# Designing a nanobody against ribosomal RNA large subunit methyltransferase H

The target is ribosomal RNA large subunit methyltransferase H from the Terrabacteria group. The site spans helices, strands and loops, mixing charged, polar and hydrophobic side chains.

Target sequence: MIKIVAVGKIKEKYFVDGIQEYIKRLGPYTKIEIIEVPDGACAPNASIAEQELVKQKEGDAILSKIKEDEVVICLDLHGKNYNSLEISKKLEEISTYQSSKVTFTIAGSMGYSEKVIQRANLRWCLSNCTFPHQIVRLLLVEQIYRSYKIRKNENYHK

Starting nanobody: QVQLQESGGGLVQAGGSLRLSCAASGRLSGVRYMGWFRQAPGKEREFVAAVKRSGSNTYNADSVKGRFTISRDNAKNTVSLQMNSLKPEDTAVYYCAATSELGLSASDYEYWGQGTQVTVSS

The predicted pose of the binder on its target:
């Protein structure tokens, strides 16, 4: 089973439709759900202390959706940059090694609280580029789908 | 730089026990996992067990579940492997390893010790 815990809502219909297409394609391979948690309101000129409070609120909301027995993969620019073959292998090893549930997280614009980082089993740098969180969610579901196509040796990854 | 030093290997009869220890030194701030691999002659290194340095997460290969217990002492920067009910098939060089992210394959681990021999006689 795969779960995605993401901060904030998708605003654009074309992102909603794109994400739902990959969720539909994932149906034959795994149960998948997306849980949205509220983003914190933060002024453009918010202090470091105000930003940290937002990160802590968002982090607590993320952690409230995660049980102790789950493997947590945080999308994080400070993580390791795994290519599609590498992440596919990791997901296969995780699912085979133990009866584990896998949860991916996507932080809000302020990043993760320290509690979320400490909970993370694996931090994955999707790209060295910075992307809007709606695009990150779309890329994530696509990469999860790609990992199943690679795992099943099906024609998709070239 | 991270340095890992194993100790506690040796010869033991089948059914016996050994406790391996690994001391870590150097720049440990990026190390989030420590664990054990083993390599029998003519085989590749295989995962045995790992522990996250924060929290209580441990991971064990199926071949050693119920027999081997990994534990850590963060104050001393050590990780230990209690090996019970040893079998001749457990004979191998045991390597301590460390890395930043969860890994179940040798290629996932960045730092390695020199290894300690464990020999289980029938």
């Amino acid at each position: 089973m795969i779960k995605i815990v993401a901060v904030g809502k998708i605003k654009e219909k074309y992102f909603v439709d794109g994400i739902q297409e990959y969720i539909k394609r994932l149906g034959p391979y795994t149960k998948i759900e997306i849980i949205e948690v509220p983003d914190g309101a933060c002024a453009p000129n918010a202090s470091i202390a105000e930003q940290e409070l937002v990160k802590q609120k968002e982090g607590d909301a993320i952690l409230s959706k995660i049980k102790e027995d789950e493997v947590v993969i945080c999308l994080d620019l400070h993580g390791k940059n795994y290519n599609s073959l590498e992440i596919s292998k990791k997901l296969e090893e995780i699912s085979t090694y133990q009866s584990s549930k896998v949860t991916f997280t996507i932080a809000g614009s302020m990043g993760y609280s320290e509690k979320v980082i400490q909970r993370a089993n694996l931090r994955w740098c999707l790209s060295n580029c910075t992307f809007p969180h709606q695009i990150v969610r779309l890329l994530l579901v696509e990469q999860i789908y790609r990992s199943y196509k690679i795992r099943k040796n099906e024609n998709y990854h070239k | 730089q991270v340095q890992l030093q194993e100790s506690g290997g040796g010869l033991v009869q089948a059914g016996g026990s050994l406790r391996l220890s690994c001391a870590a030194s150097g720049r440990l701030s990026g190390v989030r996992y420590m664990g054990w691999f083993r390599q029998a002659p003519g085989k590749e290194r295989e995962f045995v067990a790992a522990v996250k340095r924060s929290g209580s997460n441990t991971y064990n290969a199926d071949s050693v579940k119920g027999r081997f217990t990994i534990s850590r002492d963060n104050a001393k920067n050590t990780v230990s492997l209690q090996m019970n009910s040893l079998k001749p098939e457990d004979t191998a060089v045991y390597y301590c390893a460390a890395t930043s992210e969860l890994g179940l394959s040798a290629s996932d681990y960045e730092y390695w010790g020199q290894g300690t021999q464990v020999t289980v006689s029938s």

Structures and outcomes here are model predictions, with nothing measured in an assay. Numbering is sequential along each chain, not by an antibody scheme. Mutations are always in the binder, and their contact partners belong to the target. Each candidate is built from and compared with the reference, the best design so far.

## 1. G55→P and D108→E

G55 in CDR2 has no steady contact, and D108 in CDR3 salt-bridges target K90. Does mutating both help?

Result: The candidate ranks far worse. P55 grazes Q118 and R119, and E108 keeps the bridge. Binder E110 loses its bridge to target K80, which may contribute.

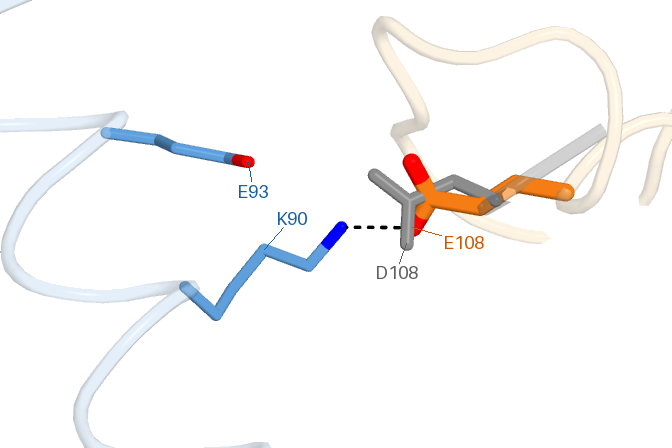
D108→E beside target K90 and E93, with the old side chain gray, the new orange and target residues blue. The close-ups each come from a single predicted structure, whose polar contacts are dashed; the description keeps to bonds found in a majority of the models.

## 2. R32→Y, N57→S and L104→T

R32 in CDR1 hydrogen-bonds to target A120's backbone and lies against R123. N57 in CDR2 grazes E68 and N121, while L104 in CDR3 rests on E93 and Y97. What do three hydroxyl-bearing replacements do?

Result: They rank far worse. No reliable pose emerges, so contacts cannot explain why.

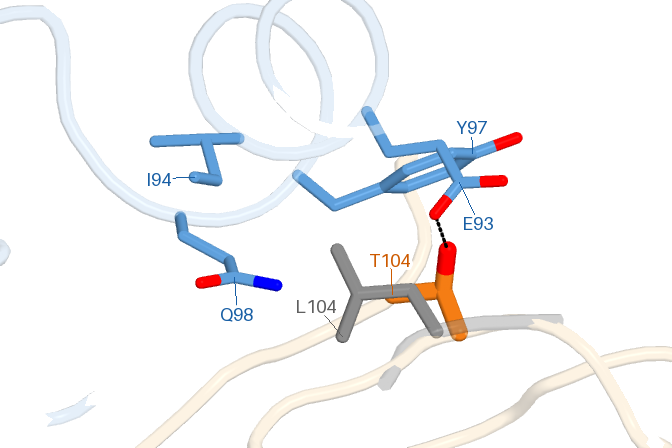
L104→T near target E93, I94 and Y97.

## 3. R32→N, S105→R and D108→E

R32 touches target A120 and R123, S105 in CDR3 hydrogen-bonds to E93, and D108 pairs with K90. How does changing all three fare?

Result: It ranks far worse, with a placement too uncertain to suggest a cause.

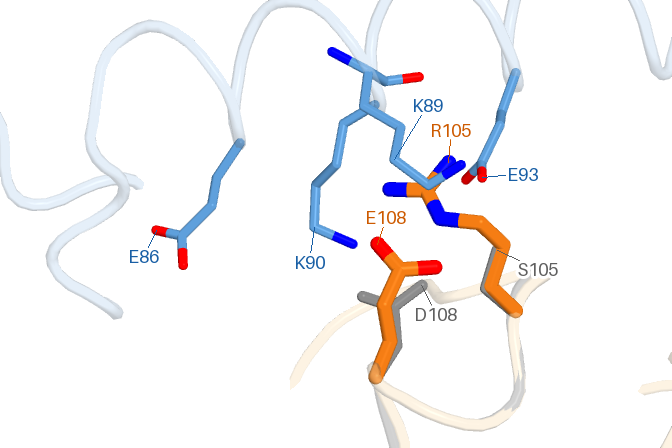
D108→E and S105→R, overlaid on the reference pose, near target K89, K90 and E93.

## 4. T99→D, L102→R and S105→D

In CDR3, T99 hydrogen-bonds to target K80, L102's backbone to K90 and N121, and S105 to E93. Does charge suit these positions?

Result: This combination ranks far worse and cannot be placed confidently. Repulsion between D105 and target E93 is one possible factor.

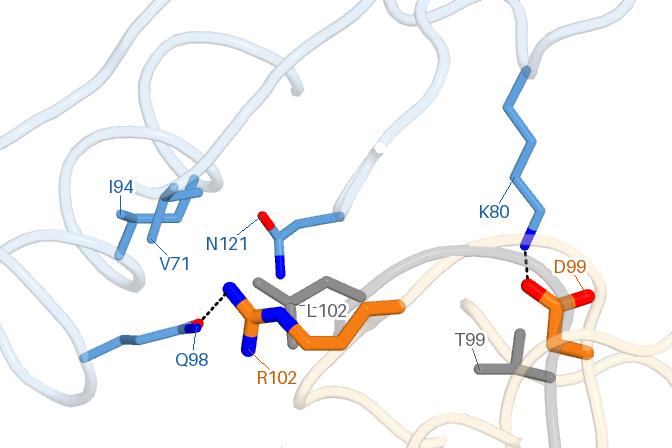
L102→R and T99→D near target K80, I94 and N121.

## 5. R32→K and N57→Q

R32 contacts target A120 and R123, while N57 skims E68 and N121. What do conservative swaps achieve?

Result: The pair ranks worse. Both new residues make only glancing contacts. Binder Y33 loses its packing and backbone bond with target N121, a plausible cost.

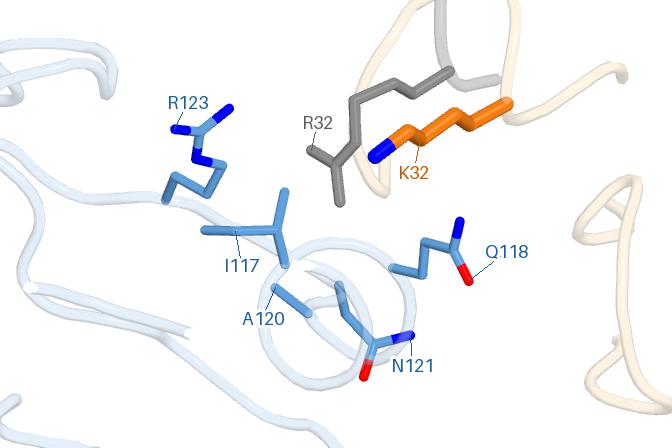
R32→K near target I117, Q118, A120 and R123.

## 6. G55→P, N57→Q and S105→R

G55 lacks a steady partner, N57 brushes target E68 and N121, and S105 hydrogen-bonds to E93. What happens when all three grow?

Result: The candidate ranks better and becomes the reference. Q57 hydrogen-bonds to N121, and P55 grazes Q118 and R119. R105 salt-bridges E93 and lies against K89 despite their like charges. The new polar links probably help, but each mutation has also appeared in a losing combination, so none earns sole credit.

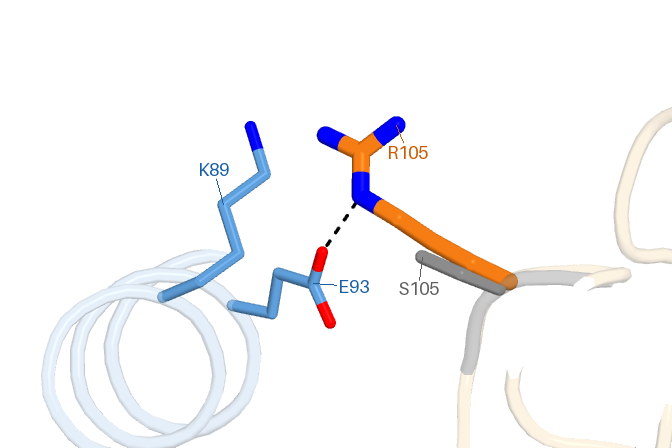
S105→R beside target K89 and E93.

## 7. R32→K, L104→F and D108→E

R32 bonds to target A120 beside the positive R123, L104 covers E93 and Y97, and D108 bridges to K90. Do these replacements fit?

Result: Together they rank better and are carried forward. K32 hydrogen-bonds to the I117 and A120 backbones and leans on Q118. F104 additionally reaches I94, and E108 retains the bridge. Broader helix coverage and less repulsion from R123 may explain the gain.

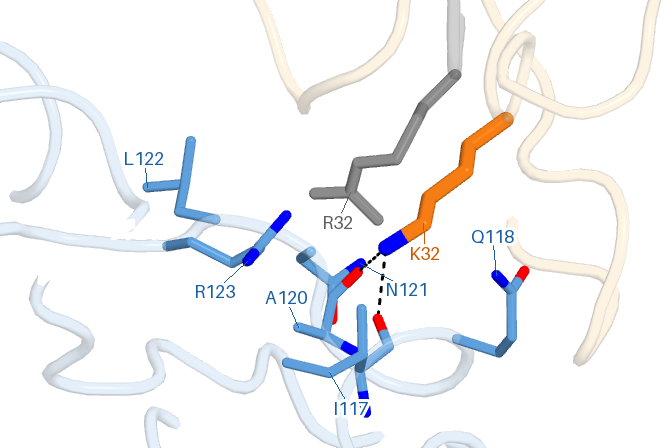
R32→K among target I117, Q118, A120 and R123.

## 8. K32→R and E108→L

K32 holds the target's I117 and A120 backbones, and E108 pairs with K90. Can arginine and leucine stand in?

Result: The design ranks far worse. R32 bonds only to A120, and uncharged L108 cannot form the salt bridge. Either loss could matter.

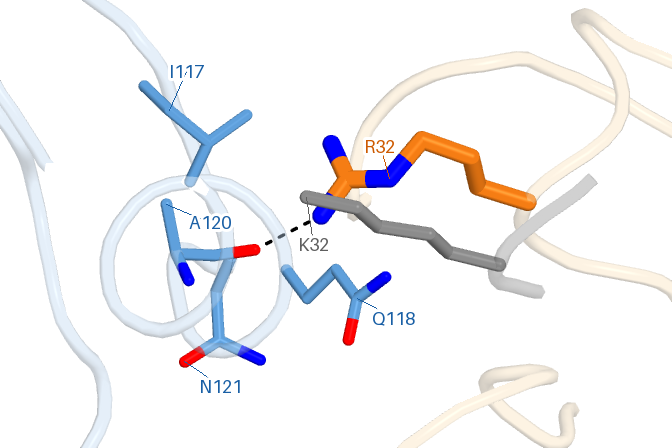
K32→R near target I117, Q118 and A120.

## 9. K52→Y, S54→H and Q57→R

In CDR2, K52 hydrogen-bonds to target Q118's backbone, and S54 grazes Q118. Q57 now bonds to N121 and the E68 and E70 backbones. How do bulkier residues fare?

Result: They rank far worse, although Y52 bonds to the Q118 and R119 backbones and H54 to E68. R57 loses the E70 and N121 bonds and sits near positive R119, perhaps outweighing those gains.

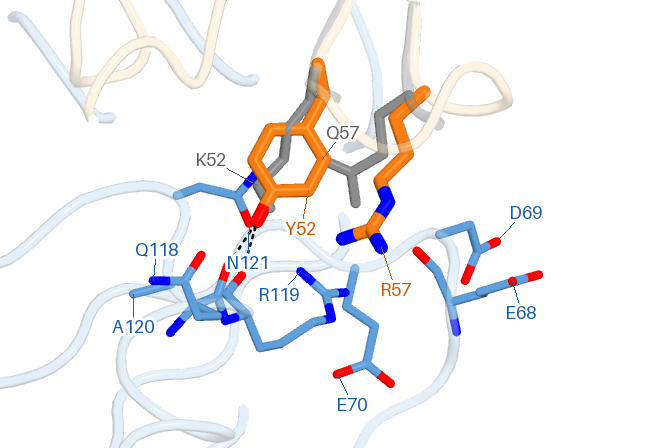
Q57→R and K52→Y near target E68, E70, R119 and N121.

## 10. K32→I, Y59→T and E101→G

K32 bonds to target I117 and A120, and Y59 in CDR2 contacts Q98 and N121. E101 in CDR3 rests on L122 and hydrogen-bonds to Y82 and R123's backbone. What does shortening them do?

Result: The candidate ranks far worse. T59 meets Y97, but I32 and G101 scarcely reach the target. Lost hydrogen bonds at all three positions are the likely reason.

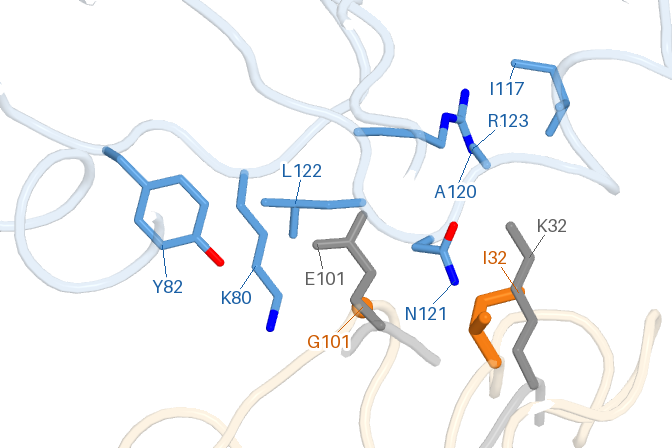
E101→G and K32→I near target Y82, A120, L122 and R123.

## 11. K32→Q, L102→I and F104→S

K32 bonds to the target's backbone, L102 sits against I94 and N121, and F104 covers E93, I94 and Y97. How does this trio compare?

Result: It ranks far worse. I102 keeps its backbone bonds and packs more widely, but Q32 loses steady contact and S104 only skims the helix. Those losses probably dominate.

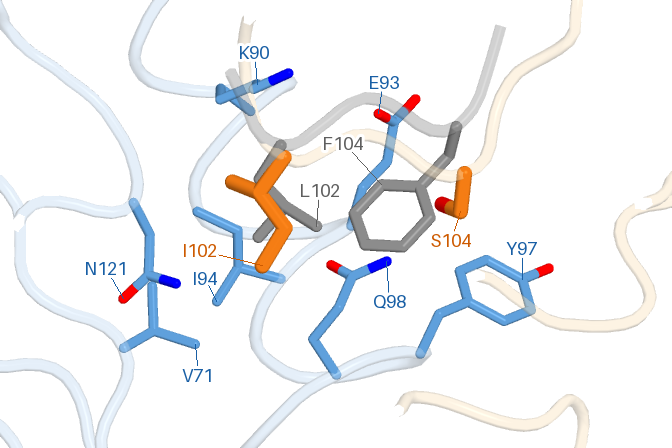
L102→I and F104→S near target I94, Y97 and N121.

## 12. P55→H, L102→T and F104→M

P55 now lies against target E68 and R119, while L102 and F104 share I94. What follows from replacing them?

Result: The design ranks worse. H55 retains only R119 and M104 only Y97. T102 gains a hydrogen bond to Q98, but neither CDR3 replacement packs against I94, suggesting that this hydrophobic contact matters.

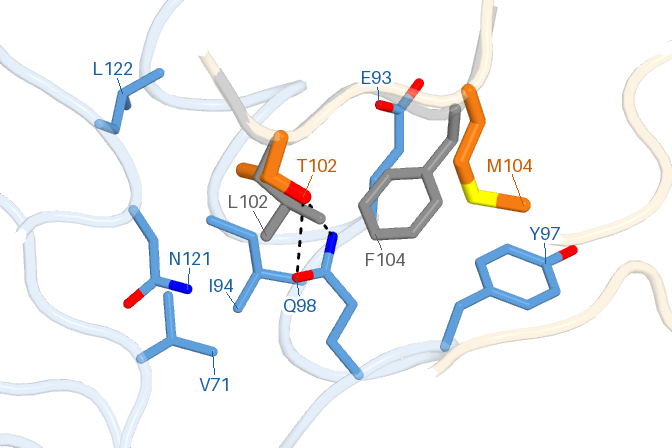
L102→T and F104→M near target I94, Y97 and Q98.

## 13. Q57→R and E101→D

Q57 links target E68, E70 and N121, and E101 touches Y82, L122 and R123. Do an added positive charge and a shorter acid help?

Result: The pair ranks worse. D101 preserves the glutamate's contacts, whereas R57 bonds only to E68's backbone, making position 57 the likelier cause.

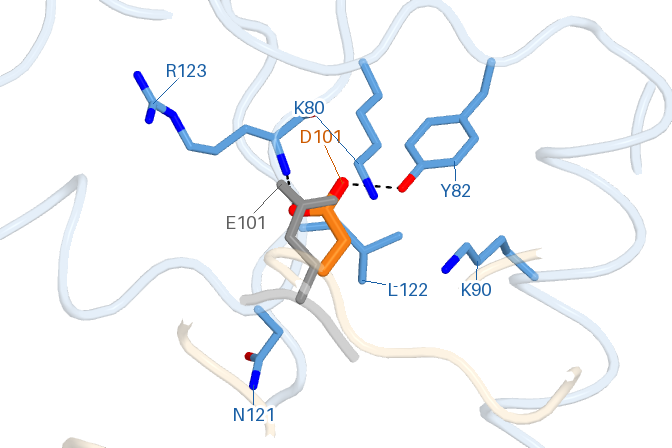
E101→D beside target Y82, L122 and R123.

## 14. Q57→N and E101→R

Q57 reaches target E68, E70 and N121, and E101 bonds to Y82 and R123. What if the amide shortens and the charge reverses?

Result: The candidate ranks far worse, without a dependable pose. R101 might be repelled by target K80 and R123.

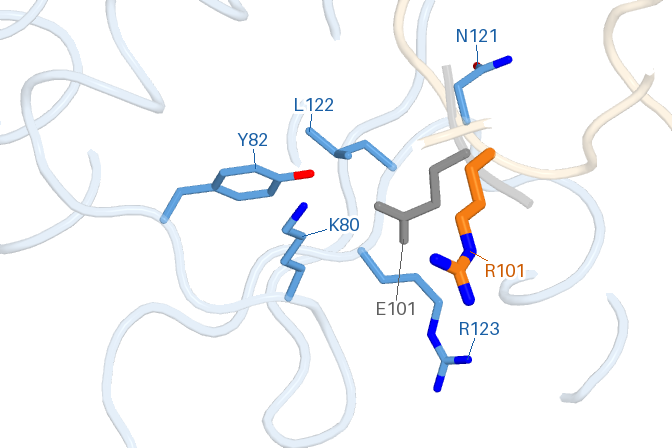
E101→R near target K80, Y82 and R123.

## 15. Y33→H, Q57→H and F104→Y

Y33 in CDR1 and Q57 both hydrogen-bond to target N121, while F104 covers E93, I94 and Y97. Do these polar rings suit the site?

Result: They rank far worse. Y104 keeps its packing, and both it and H57 bond to Q98. Neither histidine bonds to N121, and the E68 and E70 bonds disappear, which may explain the drop.

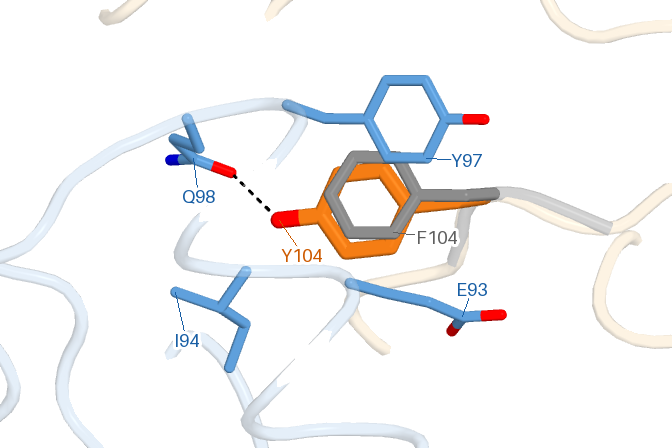
F104→Y against target E93, I94, Y97 and Q98.

## 16. K52→F and S56→Y

K52 bonds to target Q118's backbone and touches N121, close to positive R119. S56 in CDR2 has no steady contact. What do two aromatics bring?

Result: The candidate ranks better, and both mutations are kept. F52 lies against R119 and N121, while Y56 finds no steady partner. Binder R53 gains a hydrogen bond to Q118, and binder Y33 packs against N121. Trading repulsion for packing plausibly helps, though neither mutation is tested alone.

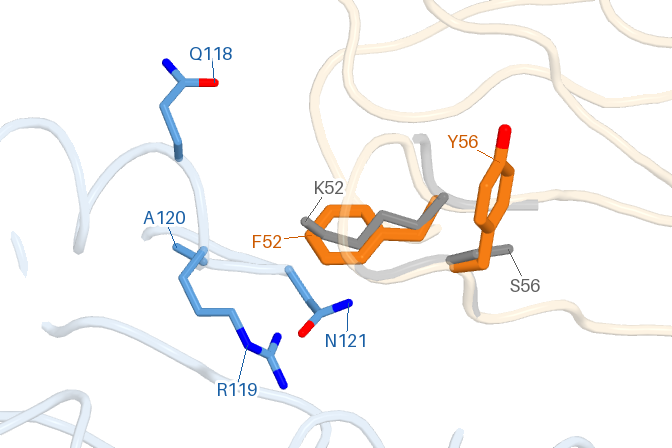
K52→F and S56→Y with target Q118, R119 and N121.

## What this target wants

Candidate 16 is the overall best, combining the mutations of candidates 6, 7 and 16. It ranks far better than the start, with a confidently predicted interface.

Final sequence: QVQLQESGGGLVQAGGSLRLSCAASGRLSGVKYMGWFRQAPGKEREFVAAVFRSPYQTYNADSVKGRFTISRDNAKNTVSLQMNSLKPEDTAVYYCAATSELGFRASEYEYWGQGTQVTVSS

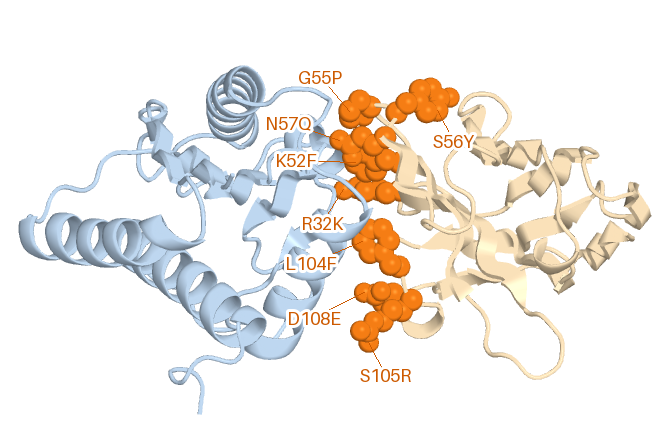
The final complex, with the target pale blue, the binder pale orange and side chains that differ from the start as orange spheres.

The predictions favor hydrogen bonds to target N121 from binder Y33, Q57 and the backbone of L102. Long polar side chains also reach the target's backbone: lysine at 32, glutamine at 57 and glutamate at 101.

Along the target's helix, they favor large hydrophobic residues at binder positions 102 and 104 over I94, flanked by a positive residue at 105 for E93 and an acid at 108 for K90. Beside target R119, they favor uncharged packing from binder F52 and P55.

The predictions argue against arginine at 57 or 101, small polar residues at 104, and removing the acids at 101 or 108. Because every candidate combines mutations, these preferences remain inferences that depend on the surrounding sequence.